Client: The target is the Flp pilus assembly protein TadG, from the Terrabacteria group, possibly just one domain of it. What chemical problem does this site pose?

Consultant: It combines a strand edge, whose backbone needs hydrogen-bond partners, with a hydrophobic face bordered by polar groups. A binder must cover the greasy part without stranding the polar ones. Every structure and outcome here is computed rather than measured.

Client: The target sequence is: MATFIVSSDSFSGHVFASQVGVKAEDLRARTDGDGANKLTDGKAQWRTGLSGLILDEQGNVIREDQGITVAILSKVDILRNVDYKLVGTIRVTPYVTNNNRQGLSIIADSVVPVKGNEQK

The starting 65-residue minibinder is: DEDEESFEFHLRFGKRSFRFRVLVDEDDRPILEELEQLLRRFERSGPRFSFREFLRLFSEFFFRA

Folding the sequences together gives this model.
């Protein structure tokens, strides 16, 4: 297993959004096979349900980056149809499924709404 | 984690560069020798590529076996 530790600027070409949303109090932690919470630096990894969306040069979403999952170490509300950026130290672990599809498991310190979406 | 090793790399994309750490399990250490060649190829690809593209190439390399 290889995990890349990078700054949030490494994903400047993406935004992250959920069609459903989830309140901070309803976030569920990732668990191992025994049901214990997986930890990063002693903190639970809260599943956000955010999809990764690829931006063009003008900032328009052009497609979903399939196979990206995002968890956060500090709970926040995930608002429906709001674009987010990753915050803090980003941990990225490439994976492959049984169907030989590639993905990225992303753990961020948290996420924040993109200010640009407020103005468009 | 005591069983993982951290290796620091500096990637260059034309005039841009970034640094990252890679945590690798002991069982995957032999692949680090080949990672250097992947990084050299990625750097030759120029500034059009991003860290996301690097991860795509890395995944193709890392999971090919």
């Amino acid at each position: 297993m290889a995990t890349f530790i990078v700054s949030s600027d490494s994903f400047s070409g993406h935004v992250f959004a959920s069609q459903v949303g989830v309140k901070a109090e309803d976030l569920r932690a990732r668990t191992d096979g025994d049901g214990a919470n997986k930890l990063t630096d002693g903190k639970a990894q809260w599943r956000t349900g955010l999809s990764g969306l690829i931006l063009d040069e003008q900032g328009n979403v052009i497609r979903e980056d399939q196979g990206i999952t995002v968890a956060i170490l500090s709970k926040v509300d995930i608002l429906r149809n709001v674009d987010y950026k990753l915050v803090g130290t980003i941990r990225v672990t490439p994976y492959v499924t049984n169907n030989n599809r590639q993905g990225l498991s992303i753990i961020a310190d948290s996420v924040v709404p993109v200010k640009g979406n407020e103005q468009k | 984690d005591e069983d993982e090793e951290s290796f620091e790399f500096h990637l260059r994309f034309g005039k841009r560069s970034f640094r990252f750490r890679v945590l690798v399990d002991e069982d995957d250490r032999p692949i680090l020798e080949e990672l250097e060649q992947l990084l050299r190829r990625f750097e030759r690809s120029g500034p059009r590529f991003s860290f996301r593209e690097f991860l795509r190439l890395f995944s193709e390399f890392f999971f090919r076996a």

How do they meet?

Consultant: In the model, the binder's second strand pairs with target Thr3 and Ile5, while its second helix lies across target Phe4, Val92, Pro94 and Leu104. Each design is built on, and compared with, the best so far, the incumbent.

Client: Is E2P+V22I+D28E+E60D expected to be affinity-enhancing or affinity-reducing?

Consultant: Expected to be enhancing, so it becomes the incumbent. The larger Ile22 in the binder's strand reaches target Ala2 as well as Phe4, and Asp60 hydrogen-bonds to target Gln102, which glutamate only grazed. Binder Glu28 keeps the bond to target Met1's backbone, and Pro2 makes no steady contact. No single substitution can take the credit.

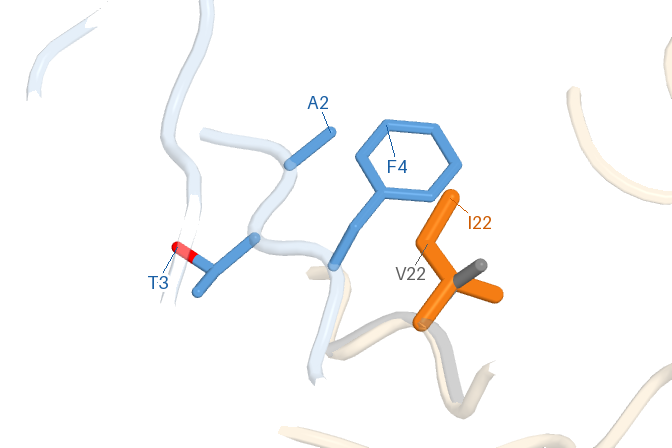
V22I beside target Ala2, Thr3 and Phe4, with the old side chain gray, the new one orange and target residues blue. Dashes in these pictures mark polar contacts in a single prediction; the text goes by what most predictions agree on, which may be fewer bonds.

Client: Could R52Y+F63L boost predicted binding?

Consultant: No, it is predicted to reduce binding sharply, with no reliable pose. In the incumbent's second helix, Arg52 forms a salt bridge with target Asp65, and Phe63 covers target Pro94, Tyr95 and Val96. Losing the charge or the ring could matter.

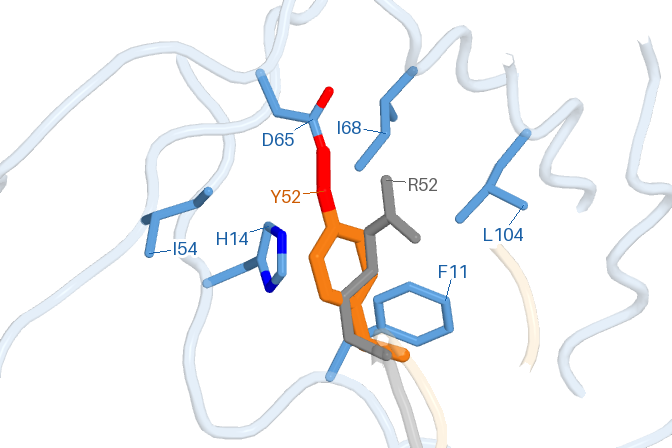
R52Y near target Phe11, His14, Asp65 and Leu104.

Client: Is the binder expected to bind better with E4R+L38A?

Consultant: No, it is predicted to be far worse. Binder Arg4, in a loop, gains hydrogen bonds to target Met1 and Thr3, but binder Arg52 loses target His14, and Phe58 loses target Ala2 and Pro94. Binder position 38 makes no steady target contact, so alanine there may loosen the fold.

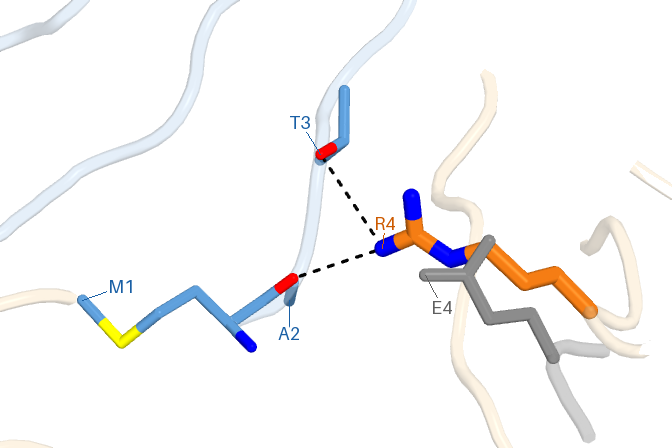
E4R beside target Met1, Ala2 and Thr3.

Client: Tell me whether F51L+F54M+D60Y gains or loses predicted affinity.

Consultant: It loses heavily in the prediction, and its placement is uncertain. Both binder phenylalanines rested on target Phe4, with Phe51 also reaching Val6, Ser10 and Phe11. Nonaromatic replacements may fill that space poorly, and Asp60's bond to target Gln102 is at risk too.

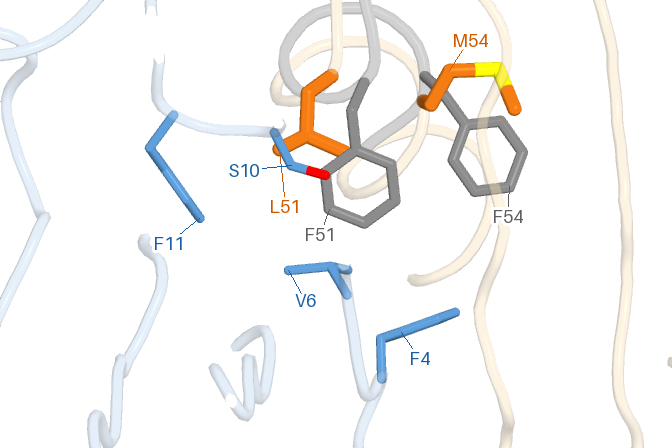
F51L and F54M near target Phe4, Val6, Ser10 and Phe11.

Client: Assess whether I22L+R52A+F63L is expected to gain or lose affinity.

Consultant: Expected to lose affinity. Both new leucines keep their predecessors' contacts, but binder Ala52 only brushes target His14, Asp65 and Leu104. Binder Arg56 takes over the salt bridge, while Phe62 loses target Met1 and Ala2. The space vacated at position 52 is a plausible cost.

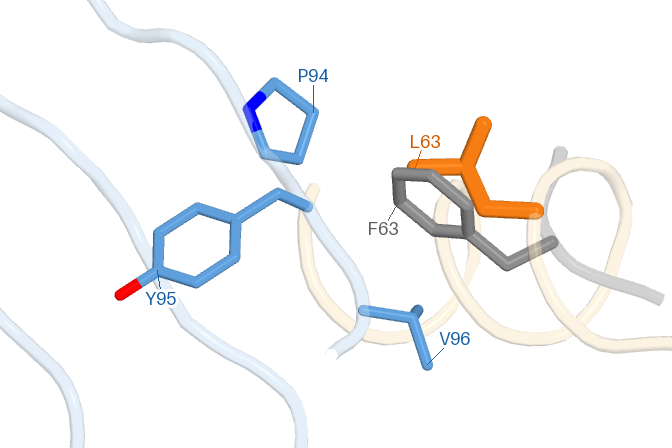
F63L against target Pro94, Tyr95 and Val96.

Client: How would modelled binding shift with R19L+L23H?

Consultant: It is predicted to weaken greatly, leaving no dependable pose. Binder Arg19 hardly meets the target, but Leu23 pairs with target Thr3's backbone and leans on Ile5. Polar histidine may suit that greasy neighbor poorly.

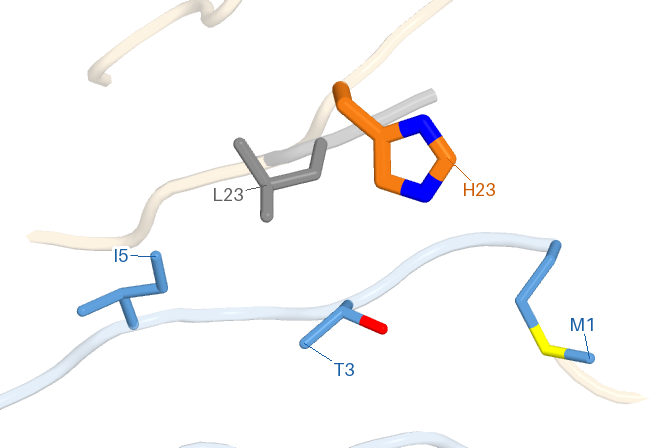
L23H laid onto the incumbent's pose, near target Met1, Thr3 and Ile5.

Client: Is L23F+V24P expected to enhance or reduce affinity?

Consultant: Expected to reduce it greatly, and the binder finds no clear position. Binder Val24 touched target Ala2. Proline lacks a backbone NH and may distort the pairing strand, while phenylalanine may crowd target Ile5.

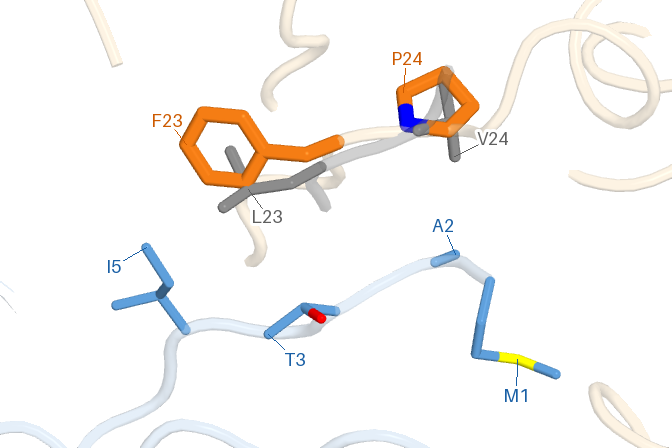
L23F and V24P near target Met1, Ala2, Thr3 and Ile5.

Client: Could L23Y+F62D strengthen predicted binding?

Consultant: No, computed binding weakens severely, with no trustworthy pose. Another ring replaces binder Leu23, and a charge replaces Phe62, which covered target Met1 and Ala2. Aspartate would be costly to bury there.

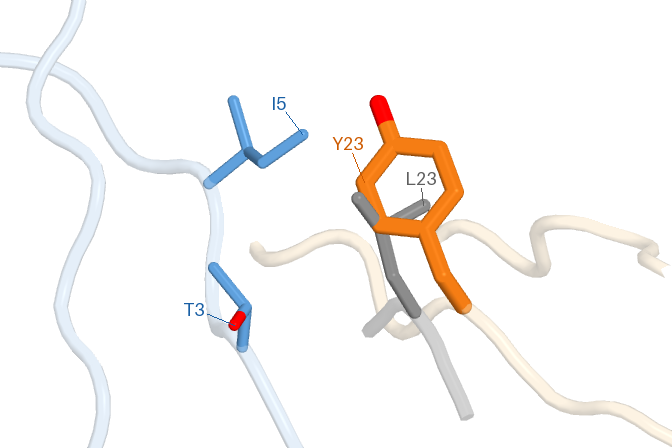
L23Y laid onto the incumbent's pose, beside target Thr3 and Ile5.

Client: Is it predicted to bind better with F20H+R21W+D25E+F63V?

Consultant: No, the prediction is far worse and the docking unresolved. Binder Phe20 sat on target Phe4, Arg21 paired with target Ile5, and Phe63 covered the target's Pro94 patch, whereas Asp25 only skimmed target Met1. Histidine and valine offer less hydrophobic surface, but the cause cannot be isolated.

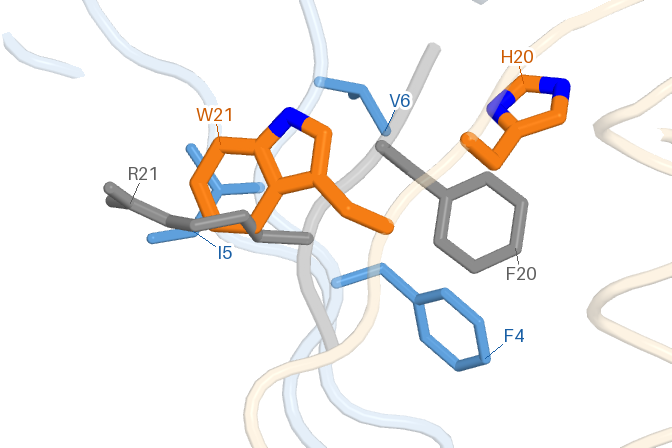
R21W and F20H near target Phe4, Ile5 and Val6.

Client: Does R52Y+F58A+F63L gain or lose computed affinity?

Consultant: It gains greatly in the prediction and becomes the incumbent. Binder Tyr52 lies against target Phe11, His14 and Leu104 and hydrogen-bonds to Asp65, suiting that mixed surface. Binder Leu63 adds target Gln102, while Ala58 keeps only target Phe4. R52Y+F63L failed on the same incumbent, so F58A makes the difference in this combination. Perhaps removing its ring lets the helix settle differently.

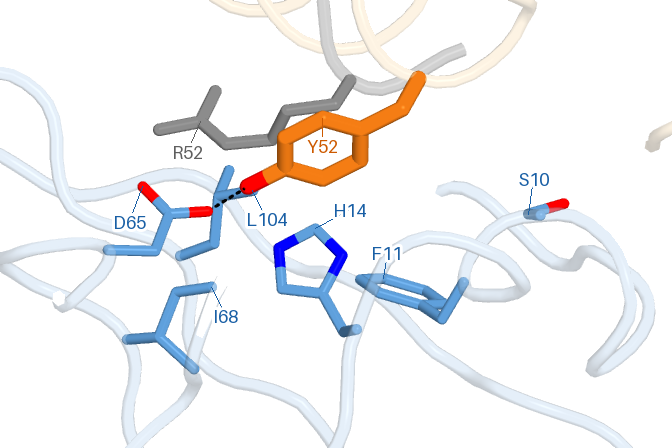
R52Y among target Phe11, His14, Asp65 and Leu104.

Client: Assess L23V+E28N+L55F+R56D.

Consultant: Predicted to lose much affinity, with no convincing pose. Binder Arg56 engaged target Asp65, Gln102 and Leu104, and aspartate there could repel Asp65. The other substitutions alter binder Leu23 on target Ile5, Glu28 on target Met1 and Ala2, and Leu55 on target Phe4 and Val92.

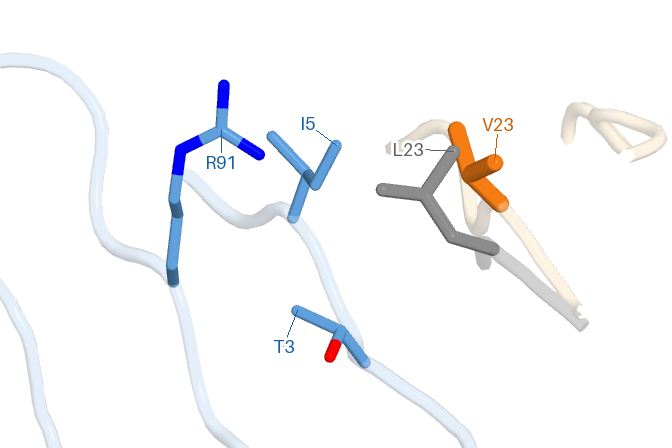
L23V laid onto the incumbent's pose, near target Thr3, Ile5 and Arg91.

Client: How would predicted binding shift with F20M+D60P?

Consultant: It is expected to weaken drastically, and no pose is secure. The binder gives up a ring on target Phe4 and the side chain bonded to target Gln102. Proline may also kink the second helix.

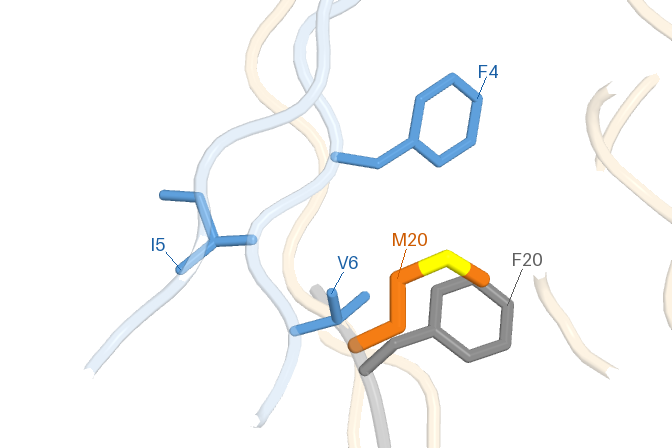
F20M near target Phe4, Ile5 and Val6.

Client: Is I22L+R56I+L63F expected to be enhancing or reducing?

Consultant: Expected to be strongly reducing, with the placement in doubt. Isoleucine cannot reproduce binder Arg56's salt bridge to target Asp65 or its side-chain hydrogen bonding to Gln102. The binder's packing on target Phe4 and Pro94 may change too.

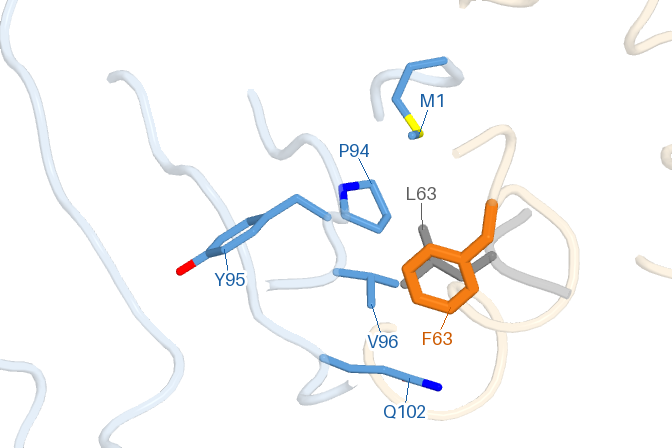
L63F near target Met1, Pro94, Tyr95, Val96 and Gln102.

Client: Could E4R+F13L boost modelled binding?

Consultant: Yes, it is predicted to, and this becomes the incumbent. Binder Glu4 scarcely reached target Met1, whereas the longer arginine hydrogen-bonds to that residue's backbone and to target Thr3. Binder Leu13 makes no steady contact, and the pairing strand loses some packing on target Ala2 and Thr3. The same arginine bonds appeared in the unsuccessful E4R+L38A, so they alone do not explain the outcome.

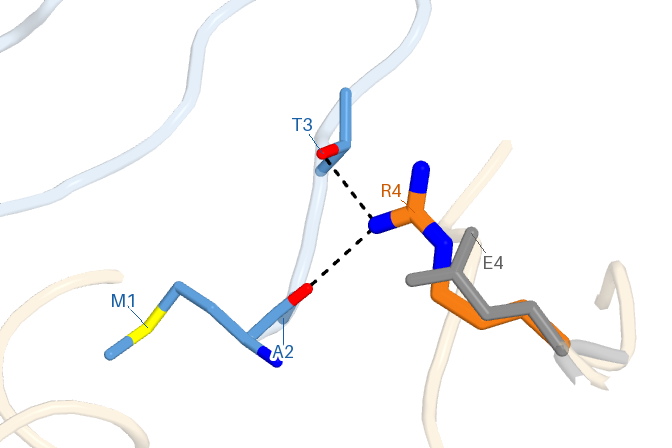
E4R near target Met1, Ala2 and Thr3.

Client: Does the binder do better with F51Y+L55A+L63F?

Consultant: No, it is predicted to do far worse, without a settled pose. Alanine could leave a cavity where binder Leu55 met target Phe4 and Val92. Binder Tyr51 also adds a hydroxyl where phenylalanine touched target Val6, and Phe63 adds bulk by target Pro94.

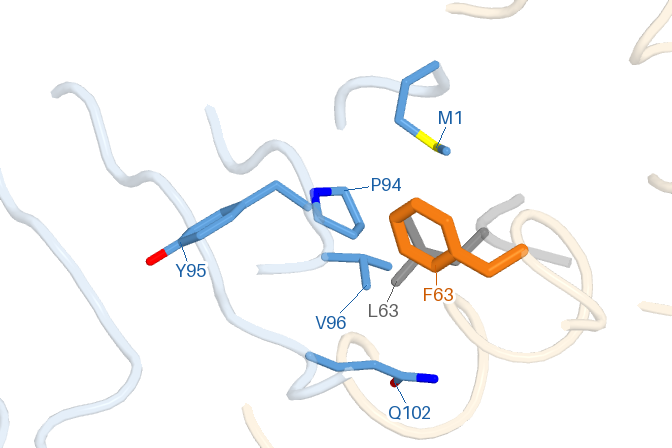
L63F beside target Met1, Pro94, Tyr95, Val96 and Gln102.

Client: Tell me whether E28W+F51N+L63F gains or loses.

Consultant: It loses a great deal of predicted affinity. Binder Trp28 drops the hydrogen bond to target Ala2, small polar Asn51 no longer reaches target Val6, and Phe63 loses target Met1. Binder Arg4's bond to Met1 and Arg56's salt bridge also vanish, suggesting a disturbance across the interface.

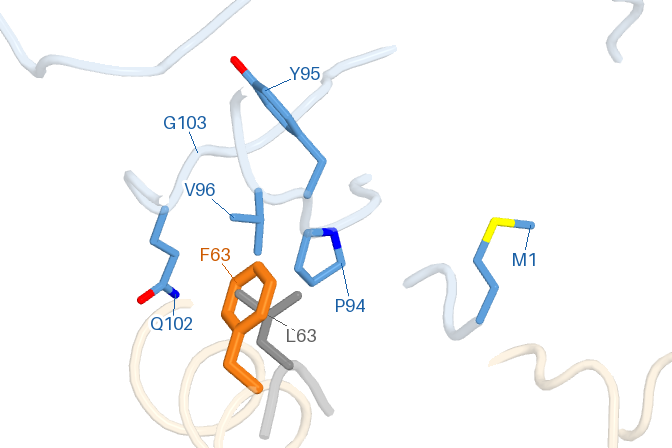
L63F against target Pro94, Tyr95, Val96 and Gln102, with Met1 also drawn.

Client: Is R56E+S59P expected to gain or lose affinity?

Consultant: Expected to lose it steeply, with no credible pose. Binder Glu56 would face target Asp65 with like charge, and proline could break the helix where Ser59 meets target Pro94.

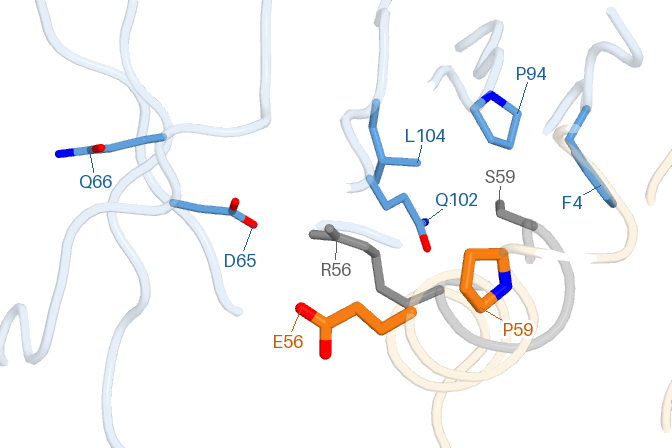
R56E and S59P near target Asp65, Pro94, Gln102 and Leu104.

Client: Which design is best overall?

Consultant: The one carrying E2P+E4R+F13L+V22I+D28E+R52Y+F58A+E60D+F63L. It is predicted to bind far better than the start, with a confidently modelled interface.

Its sequence is: DPDRESFEFHLRLGKRSFRFRILVDEDERPILEELEQLLRRFERSGPRFSFYEFLRLASDFFLRA

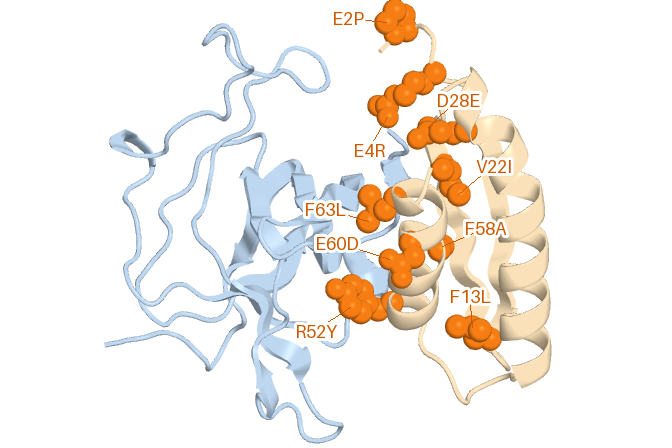
The final complex, with the target pale blue, the binder pale orange and side chains that differ from the start as orange spheres.

Client: What does this target want from a binder?

Consultant: The predictions favor a strand that pairs with target Thr3 and Ile5 through binder positions 23 and 21, with leucine at 23. They favor hydrophobic binder residues over target Phe4, Val6 and Val92: Phe20, Ile22, Phe51, Leu55 and Phe62. Along the binder's helix, Tyr52 for the target's His14 patch and Leu63 for its Pro94 patch do well when position 58 is small. At the polar rim, binder Arg56 serves target Asp65 and Gln102, Asp60 also bonds to Gln102, and Arg4 and Glu28 hold the target's N-terminus.

They disfavor prolines in the pairing strand or second helix, acidic residues at binder positions 56 and 62, rings at 23, and shrinking 51 or 55. These substitutions all came in combinations, so each warning is an inference.